# Shaping a nanobody against anti-sigma F factor

The starting design is a 123-residue nanobody (VHH) with no well-defined seat on its target, anti-sigma F factor from Bacillota. The structures and binding effects described here are estimates from structure prediction, and none has been measured.

Target sequence: MDYTYQGSICSDLGLVKNFVENILERLDKVIDDKDAIFEIKLIINELIINSIFHGNKYIESKKVQLGIELKNNKLVIYVKDEGTGIHYDFESYNPMELKCRGRGLVLVEGLSDELILDRNTVTAVKYLS

Starting nanobody: QVQLQESGGGLVQAGGSLRLSCTASGRTVDKYRMGWFRQAPGKDREFVAAITASGVFTDNAGSVKGRFTISRDNAKNTVYLQMNSLKPEDTAVYYCAATRSKVTLPGGNFDYWGQGTQVTVSS

Structure prediction before any mutation:
């Protein structure tokens, strides 16, 4: 049960619904758990919206890149924007950074098993049963 | 509490290889971010490599990039550091570190530390 997707979308909120629905139609063919599909939908939506709003600042010419990989029941979803990103050195980490990116990333953190913040890329990892 | 035990250190000639192991006890570390640090005499402890709980992301210090590879085997509760193309400046005590975190940032502090294993690279 393997799946890979890579695509992009302009920073236009009006395009997000159809973009995500098309991706979920493909995922629904490889994932039988409807609760998992709903949670994945929420994760993808919040990651894309976070990148459009906080990363790209609604600049429509800036793109959000979406990657999805499912292998051995490990789902990896990442989004990459064209913003300046989050840059941490080892000694200056600020644990409040997740809260500063708004409620959407808190929801993603709650629905996923691991959340990785690396510059202008946010990655969610979710283990499927 | 997590207890960490390093092994695999020793004396090796420049250009050689070593594989360090760090076995955890007390808890399974499948939800722990793991890392390797090193400290040469008279120097501050420095970051070497880290791996996320899921293994999806790894990070290496620039000085070891392309030469050292961090990996993990959660079934054995163990993290590894494969060290290739060793140089005399890699001589140090190597420490395993762990912290439980669901949200991973590339930097960050570690809560648990091993006792260290000596690696000596001769010319």
């Amino acid at each position: 049960m393997d799946y890979t997707y890579q695509g992009s979308i302009c920073s236009d909120l009006g395009l997000v619904k159809n973009f995500v629905e098309n991706i979920l139609e493909r995922l629904d063919k490889v994932i039988d758990d409807k609760d998992a599909i709903f949670e994945i939908k929420l994760i993808i939506n919040e990651l894309i919206i976070n990148s459009i709003f906080h990363g790209n600042k609604y600049i429509e010419s800036k793109k959000v890149q979406l990657g999805i990989e499912l292998k051995n029941n490990k789902l990896v979803i990442y989004v990459k924007d064209e913003g300046t990103g989050i840059h941490y050195d080892f000694e200056s980490y600020n644990p409040m950074e997740l809260k500063c990116r708004g409620r959407g990333l808190v929801l993603v953190e709650g629905l996923s098993d691991e959340l990785i913040l690396d510059r202008n890329t946010v990655t969610a990892v979710k283990y499927l049963s | 509490q997590v207890q960490l035990q390093e092994s695999g250190g020793g004396l090796v000639q420049a250009g050689g290889s070593l594989r360090l192991s760090c076995t955890a006890s007390g808890r399974t570390v499948d939800k722990y971010r793991m890392g390797w640090f090193r400290q040469a005499p008279g120097k501050d402890r420095e970051f070497v490599a880290a791996i996320t709980a899921s293994g999806v992301f790894t990070d290496n210090a620039g000085s070891v990039k392309g030469r050292f590879t961090i990996s993990r085997d959660n079934a054995k509760n163990t993290v590894y550091l494969q060290m290739n193309s060793l140089k005399p400046e890699d001589t140090a005590v190597y420490y395993c570190a762990a912290t439980r975190s669901k949200v991973t940032l590339p930097g960050g502090n570690f809560d648990y530390w091993g006792q260290g294993t000596q690696v000596t690279v001769s010319s």

Residues are numbered sequentially along each chain, without an antibody numbering scheme. Substitutions are always in the nanobody, and each variant is built on and compared with the current lead, the best design so far.

## 1. T52S/F57Y

T52S/F57Y, both in CDR2, is predicted to boost binding and becomes the current lead. The nanobody now settles against a target strand. Its Tyr57 rests on the target's Ile116 and Asp118 and hydrogen-bonds to the aspartate, which phenylalanine's ring cannot do. Ser52 only grazes the target's Glu114 and Ile116. The new hydroxyl is a plausible contributor, though the substitutions are not tested separately.

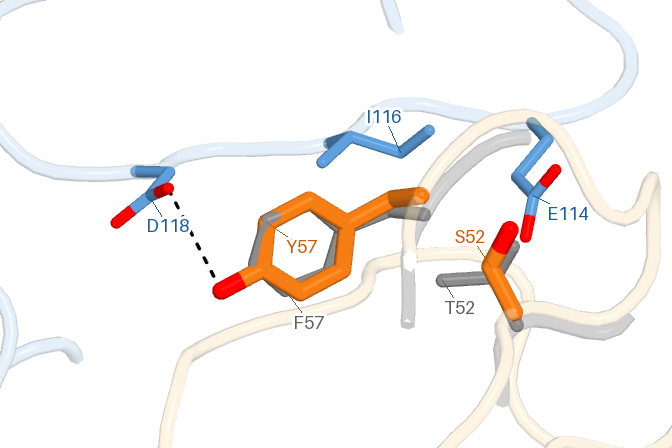
T52S/F57Y beside Glu114, Ile116 and Asp118, with old side chains gray, new ones orange and target residues blue. These views use one predicted model apiece and draw its polar contacts as dashes; the text follows the consensus of the predictions, so the two can differ.

## 2. T104I/L105I

With T104I/L105I in CDR3, predicted binding is essentially unchanged, so the lead stays. Ile104 trades threonine's hydrogen bond to the target's Glu114 for packing, while keeping its backbone bonds to Leu115 and Leu117. Residue 105 holds on to Leu117 but shifts from the target's Phe90 and Tyr93 to Tyr88. The nanobody's Lys102 gains a salt bridge to Glu109 and its Tyr57 loses the Asp118 hydrogen bond, so gains and losses may cancel.

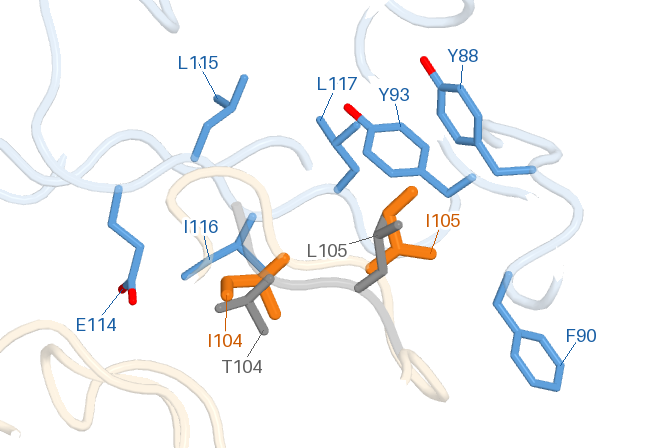
T104I/L105I with the target's Tyr88, Phe90, Tyr93 and Glu114 through Leu117.

## 3. V103F/L105W

V103F/L105W ranks lower and is dropped. Where Val103 touches only the target's Leu117, phenylalanine also reaches Phe90, Tyr93, Leu98 and Leu115. Trp105 keeps Phe90 but gives up leucine's contacts with Tyr93 and Leu117. The two large rings may be competing for the same hydrophobic patch.

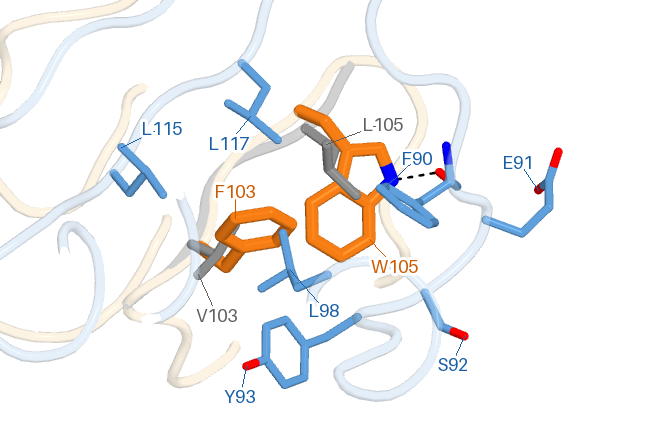
V103F/L105W among target residues including Phe90, Tyr93, Leu98 and Leu117.

## 4. T104I/L105T

Predicted binding is improved by T104I/L105T, which becomes the current lead. Ile104 again loses the hydrogen bond to the target's Glu114 and retains the backbone pairing and Ile116 packing. Of leucine's partners, Thr105 keeps only Phe90, and the nanobody's Val56 leaves Ile116.

These thinner contacts do not explain the gain. However, variant 2 differs only at 105, so alongside Ile104, threonine is preferred to isoleucine, perhaps because a smaller, polar side chain fits more easily here.

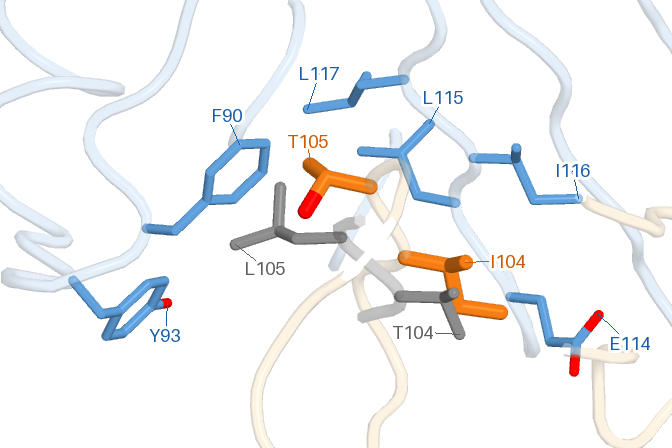
T104I/L105T with the target's Phe90, Tyr93 and Glu114 through Leu117.

## 5. A53R/V103M

A53R/V103M is predicted to diminish binding sharply and is discarded. In CDR2, Arg53 merely preserves alanine's backbone hydrogen bond to the target's Glu114. Met103 keeps valine's partners, now Glu109 and Leu117, and adds Tyr93, Leu98 and Leu115. No lost contact accounts for the drop, and either longer side chain could be hard to accommodate.

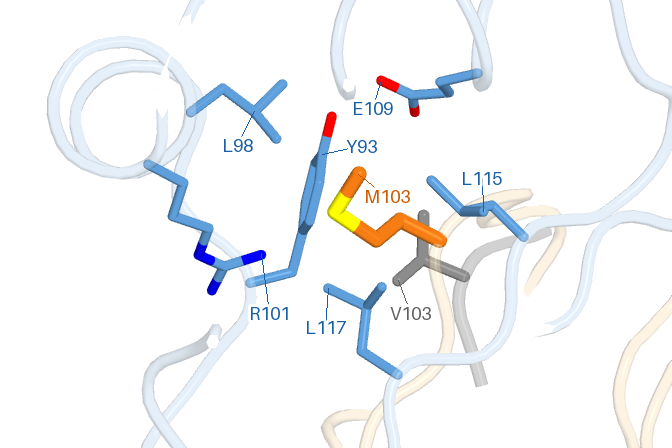
V103M near the target's Tyr93, Leu98, Glu109, Leu115 and Leu117.

## 6. V29I/R100S

V29I/R100S leaves predicted binding about where it was, and the lead is kept. Neither position, 29 in CDR1 or 100 in CDR3, makes a persistent target contact before or after, which probably explains why even removing a charge matters so little.

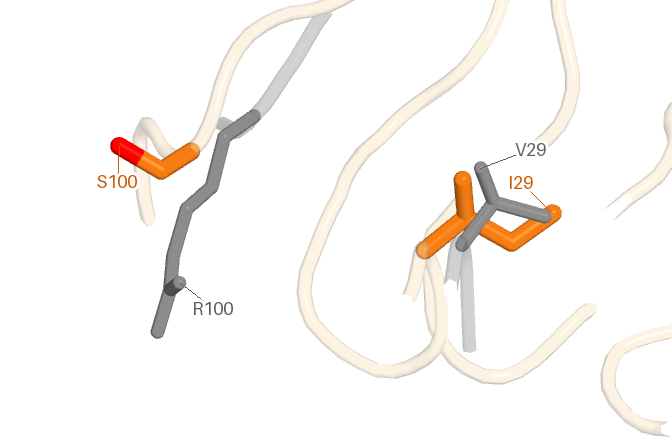
V29I/R100S, with no target residue near enough to be drawn.

## 7. K31R/G55E

K31R/G55E ranks higher and takes over as the current lead. Lys31 in CDR1 has no stable partner, whereas arginine forms a salt bridge with the target's Asp113, its broad guanidinium group being well suited to a carboxylate. Position 55 in CDR2 makes no lasting contact as either glycine or glutamate. Meanwhile, the nanobody's Pro106 picks up Phe90 and its Lys102 stops packing against Glu109. The salt bridge is the likeliest explanation, though Glu55 could contribute indirectly.

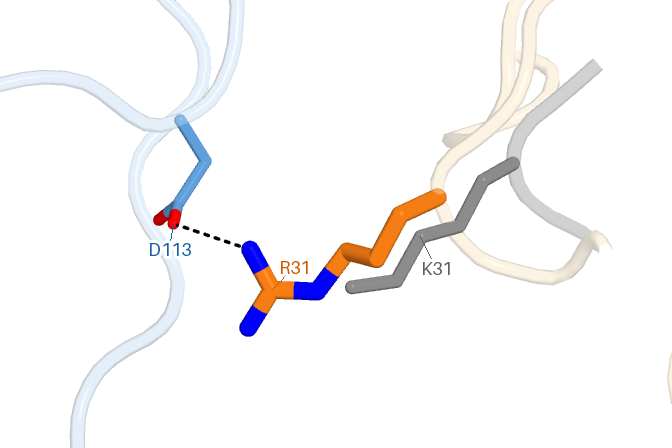
K31R beside the target's Asp113.

## 8. Y57N/I104V

For Y57N/I104V, predicted binding is greatly reduced, and the lead stands. Asn57 still touches the target's Ile116 but loses both tyrosine's packing and its hydrogen bond with Asp118. Val104 keeps all of isoleucine's partners. The nanobody's Val103 leaves Glu109, while Arg31, Ser54 and Val56 gain packing against Tyr127, Val125 and Ile116, respectively. Shortening residue 57 looks the likelier cause, but the smaller valine may also cost something.

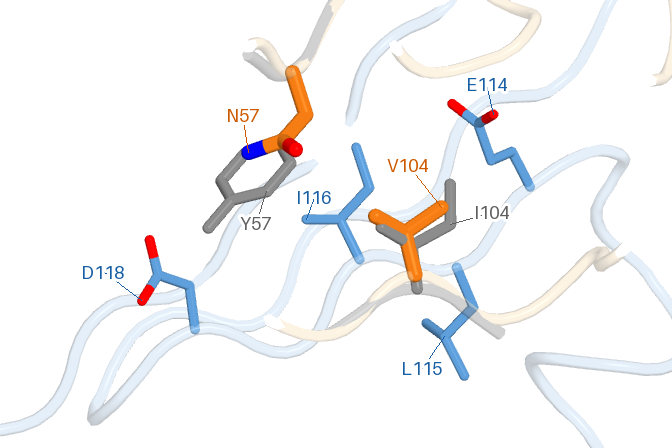
Y57N/I104V with the target's Glu114, Leu115, Ile116 and Asp118.

## 9. Y57N/V103I

Y57N/V103I ranks below the lead and is set aside. Asn57 again lets go of the target's Asp118, as does the nanobody's Pro106. Ile103 retains Glu109 and exchanges Leu117 for Tyr93 and Leu115. New packing of Thr105 on Leu117 and Val56 on Ile116 apparently cannot compensate.

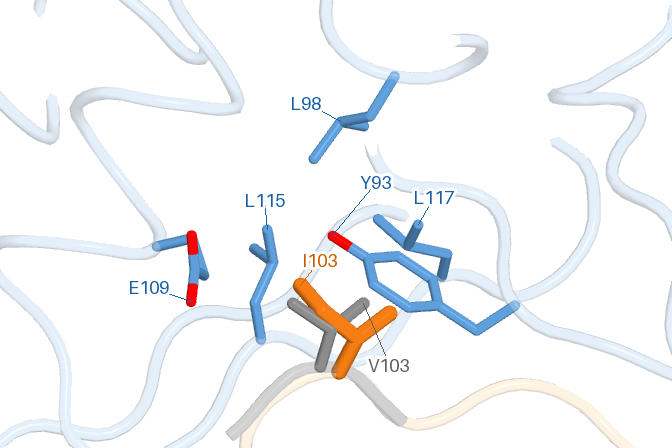
V103I near the target's Tyr93, Leu98, Glu109, Leu115 and Leu117.

## 10. Y57K/P106A

A steep fall in predicted binding follows Y57K/P106A, so it is not retained. Lys57 keeps tyrosine's packing partners and replaces the hydrogen bond to the target's Asp118 with a salt bridge. In CDR3, Ala106 loses proline's contacts with Phe90 and Asp118 and only brushes Tyr88. The nanobody's Val56 and Lys102 gain packing on Ile116 and Glu109. Complementary charge is not enough here, possibly because both discarded rings supply a rigidity that their replacements lack.

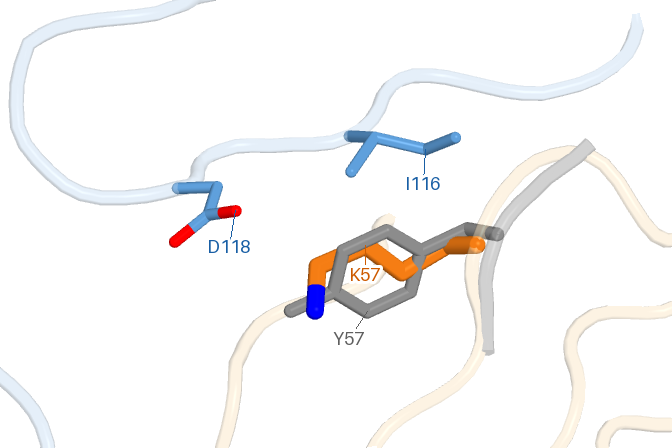
Y57K against the target's Ile116 and Asp118.

## 11. A53D/S54F

A53D/S54F ranks far lower and is dropped. In the lead, the backbones of Ala53 and Ser54 hydrogen-bond to the target's Glu114, and Ser54 adds a side-chain bond to Glu114 and a backbone bond to Lys74. The variant has no reliable docking position. Aspartate may be repelled by Glu114, while phenylalanine removes the hydroxyl and could crowd this part of CDR2.

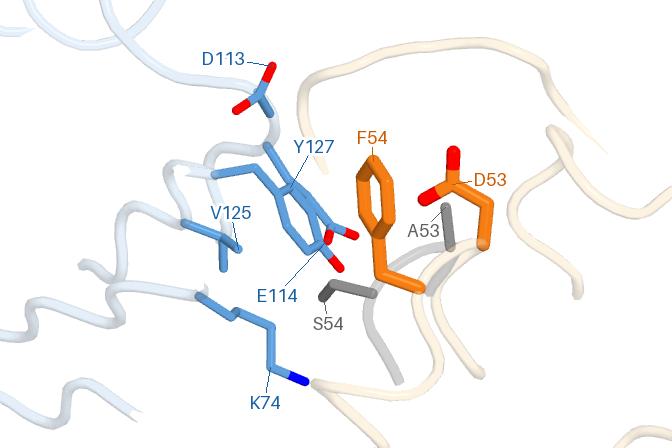
A53D/S54F near target residues including Lys74, Asp113 and Glu114.

## 12. A53P/Y57N

Predicted binding is reduced with A53P/Y57N, leaving the lead in place. Pro53 lies against the target's Glu114 but loses alanine's backbone hydrogen bond, as expected for a residue without an amide hydrogen. Asn57 once more keeps only Ile116, which the nanobody's Val56 also picks up. Either lost polar contact could contribute.

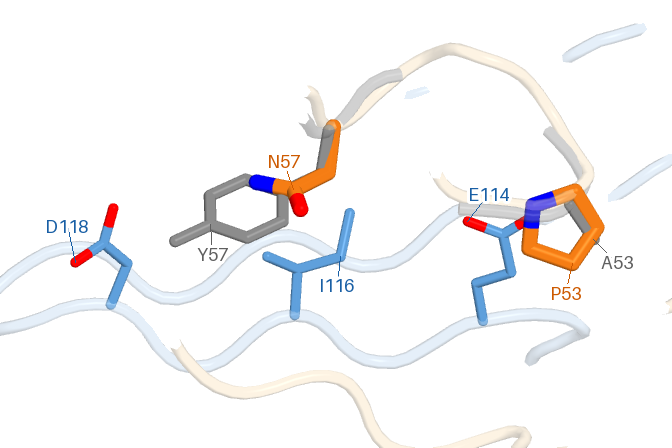
A53P/Y57N beside the target's Glu114, Ile116 and Asp118.

## 13. V56G/Y57N

V56G/Y57N is predicted to diminish binding severely and is not carried forward. The lead's Val56 nestles against the target's Lys74, Val76 and Val125, while Tyr57 covers Ile116 and Asp118. The variant's placement becomes uncertain. Since the other Asn57 variants still dock, stripping away valine's hydrophobic side chain, and loosening the loop with glycine, probably adds to the damage.

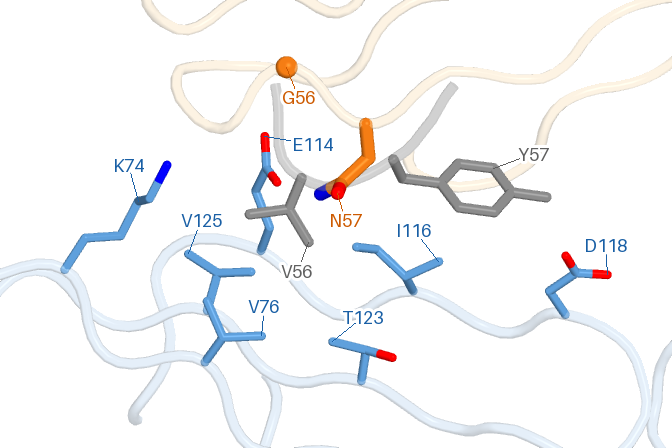
V56G/Y57N laid onto the earlier design's pose, near target residues including Lys74, Val76, Ile116, Asp118 and Val125.

## 14. S52W/S54K

S52W/S54K ranks far below the lead, which is retained. Ser52 only skims the target's Glu114, while Ser54 hydrogen-bonds to Glu114 and Lys74. With tryptophan and lysine, no dependable binding arrangement emerges. The indole may not fit, and Lys54 would bring positive charge near the target's Lys74.

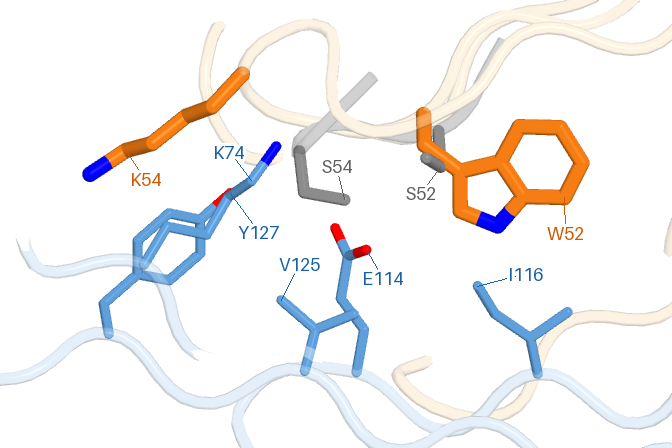
S52W/S54K near target residues including Lys74, Glu114 and Ile116.

## 15. I104N/T105H

With I104N/T105H, predicted binding is much reduced, and the variant is discarded. Asn104 preserves the backbone pairing and contact with the target's Ile116 but loses packing on Glu114. His105 adds Phe90 to Tyr93, threonine's partner in the current lead. The nanobody's Tyr57 loses its Asp118 hydrogen bond, and Val56 gains Ile116. A polar amide may cover Ile116 poorly, though histidine's bulk could equally be responsible.

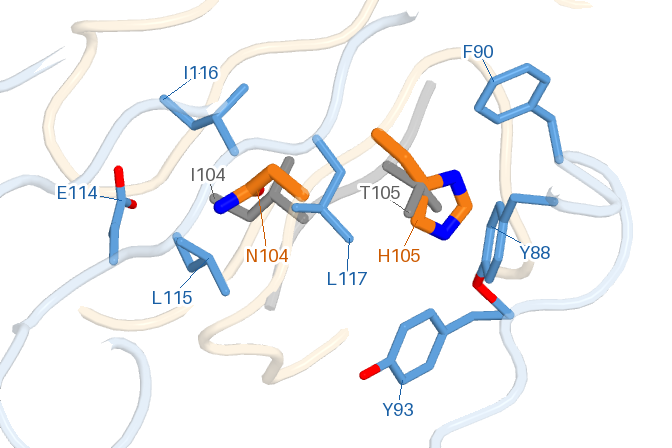
I104N/T105H with the target's Tyr88, Phe90, Tyr93 and Glu114 through Leu117.

## The final design

Variant 7 is the overall best, carrying K31R/T52S/G55E/F57Y/T104I/L105T. It ranks far above the starting design and has a confidently predicted interface.

Final nanobody: QVQLQESGGGLVQAGGSLRLSCTASGRTVDRYRMGWFRQAPGKDREFVAAISASEVYTDNAGSVKGRFTISRDNAKNTVYLQMNSLKPEDTAVYYCAATRSKVITPGGNFDYWGQGTQVTVSS

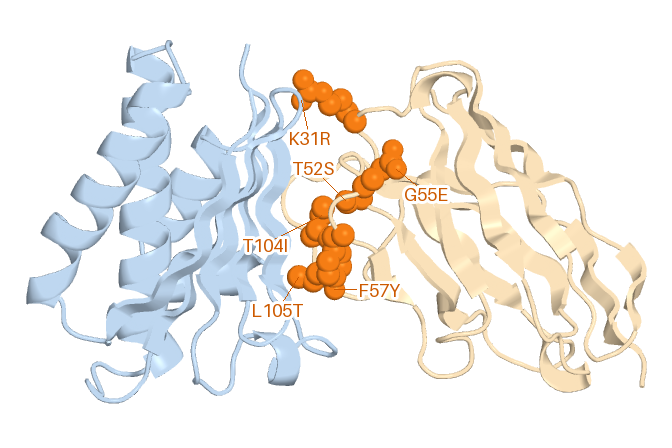
The whole final complex, with the target pale blue, the nanobody pale orange and side chains that differ from the start as orange spheres.

## What this target wants

The predictions favor a binder that pairs with the target strand from Asp113 to Asp118. In CDR3, Lys102 bonds backbone to backbone with Leu115, and Ile104 with Leu115 and Leu117. Lys102 also hydrogen-bonds to the target backbone at Glu109 and Ser112. Compact side chains are favored around this pairing: Val103 against Glu109 and Leu117, hydrophobic Ile104 over Ile116, and Thr105 and Pro106 against the loop residues Tyr93 and Phe90.

In CDR2, the favored arrangement has small residues at 52 to 54 beside Glu114, with an amide hydrogen at 53 and a hydroxyl at 54. Val56 supplies hydrophobic packing on Val76 and Val125, and Tyr57 offers both a ring for Ile116 and a hydroxyl for Asp118. From CDR1, Arg31 complements Asp113.

The predictions argue against bulky or charged residues at 52 to 54, enlarging Val103, trimming Val56 or Pro106, and replacing Tyr57 with asparagine or lysine. These preferences come from paired substitutions, so individual responsibility remains uncertain. Extra contacts alone are a poor guide, since several variants reach more target residues yet rank lower.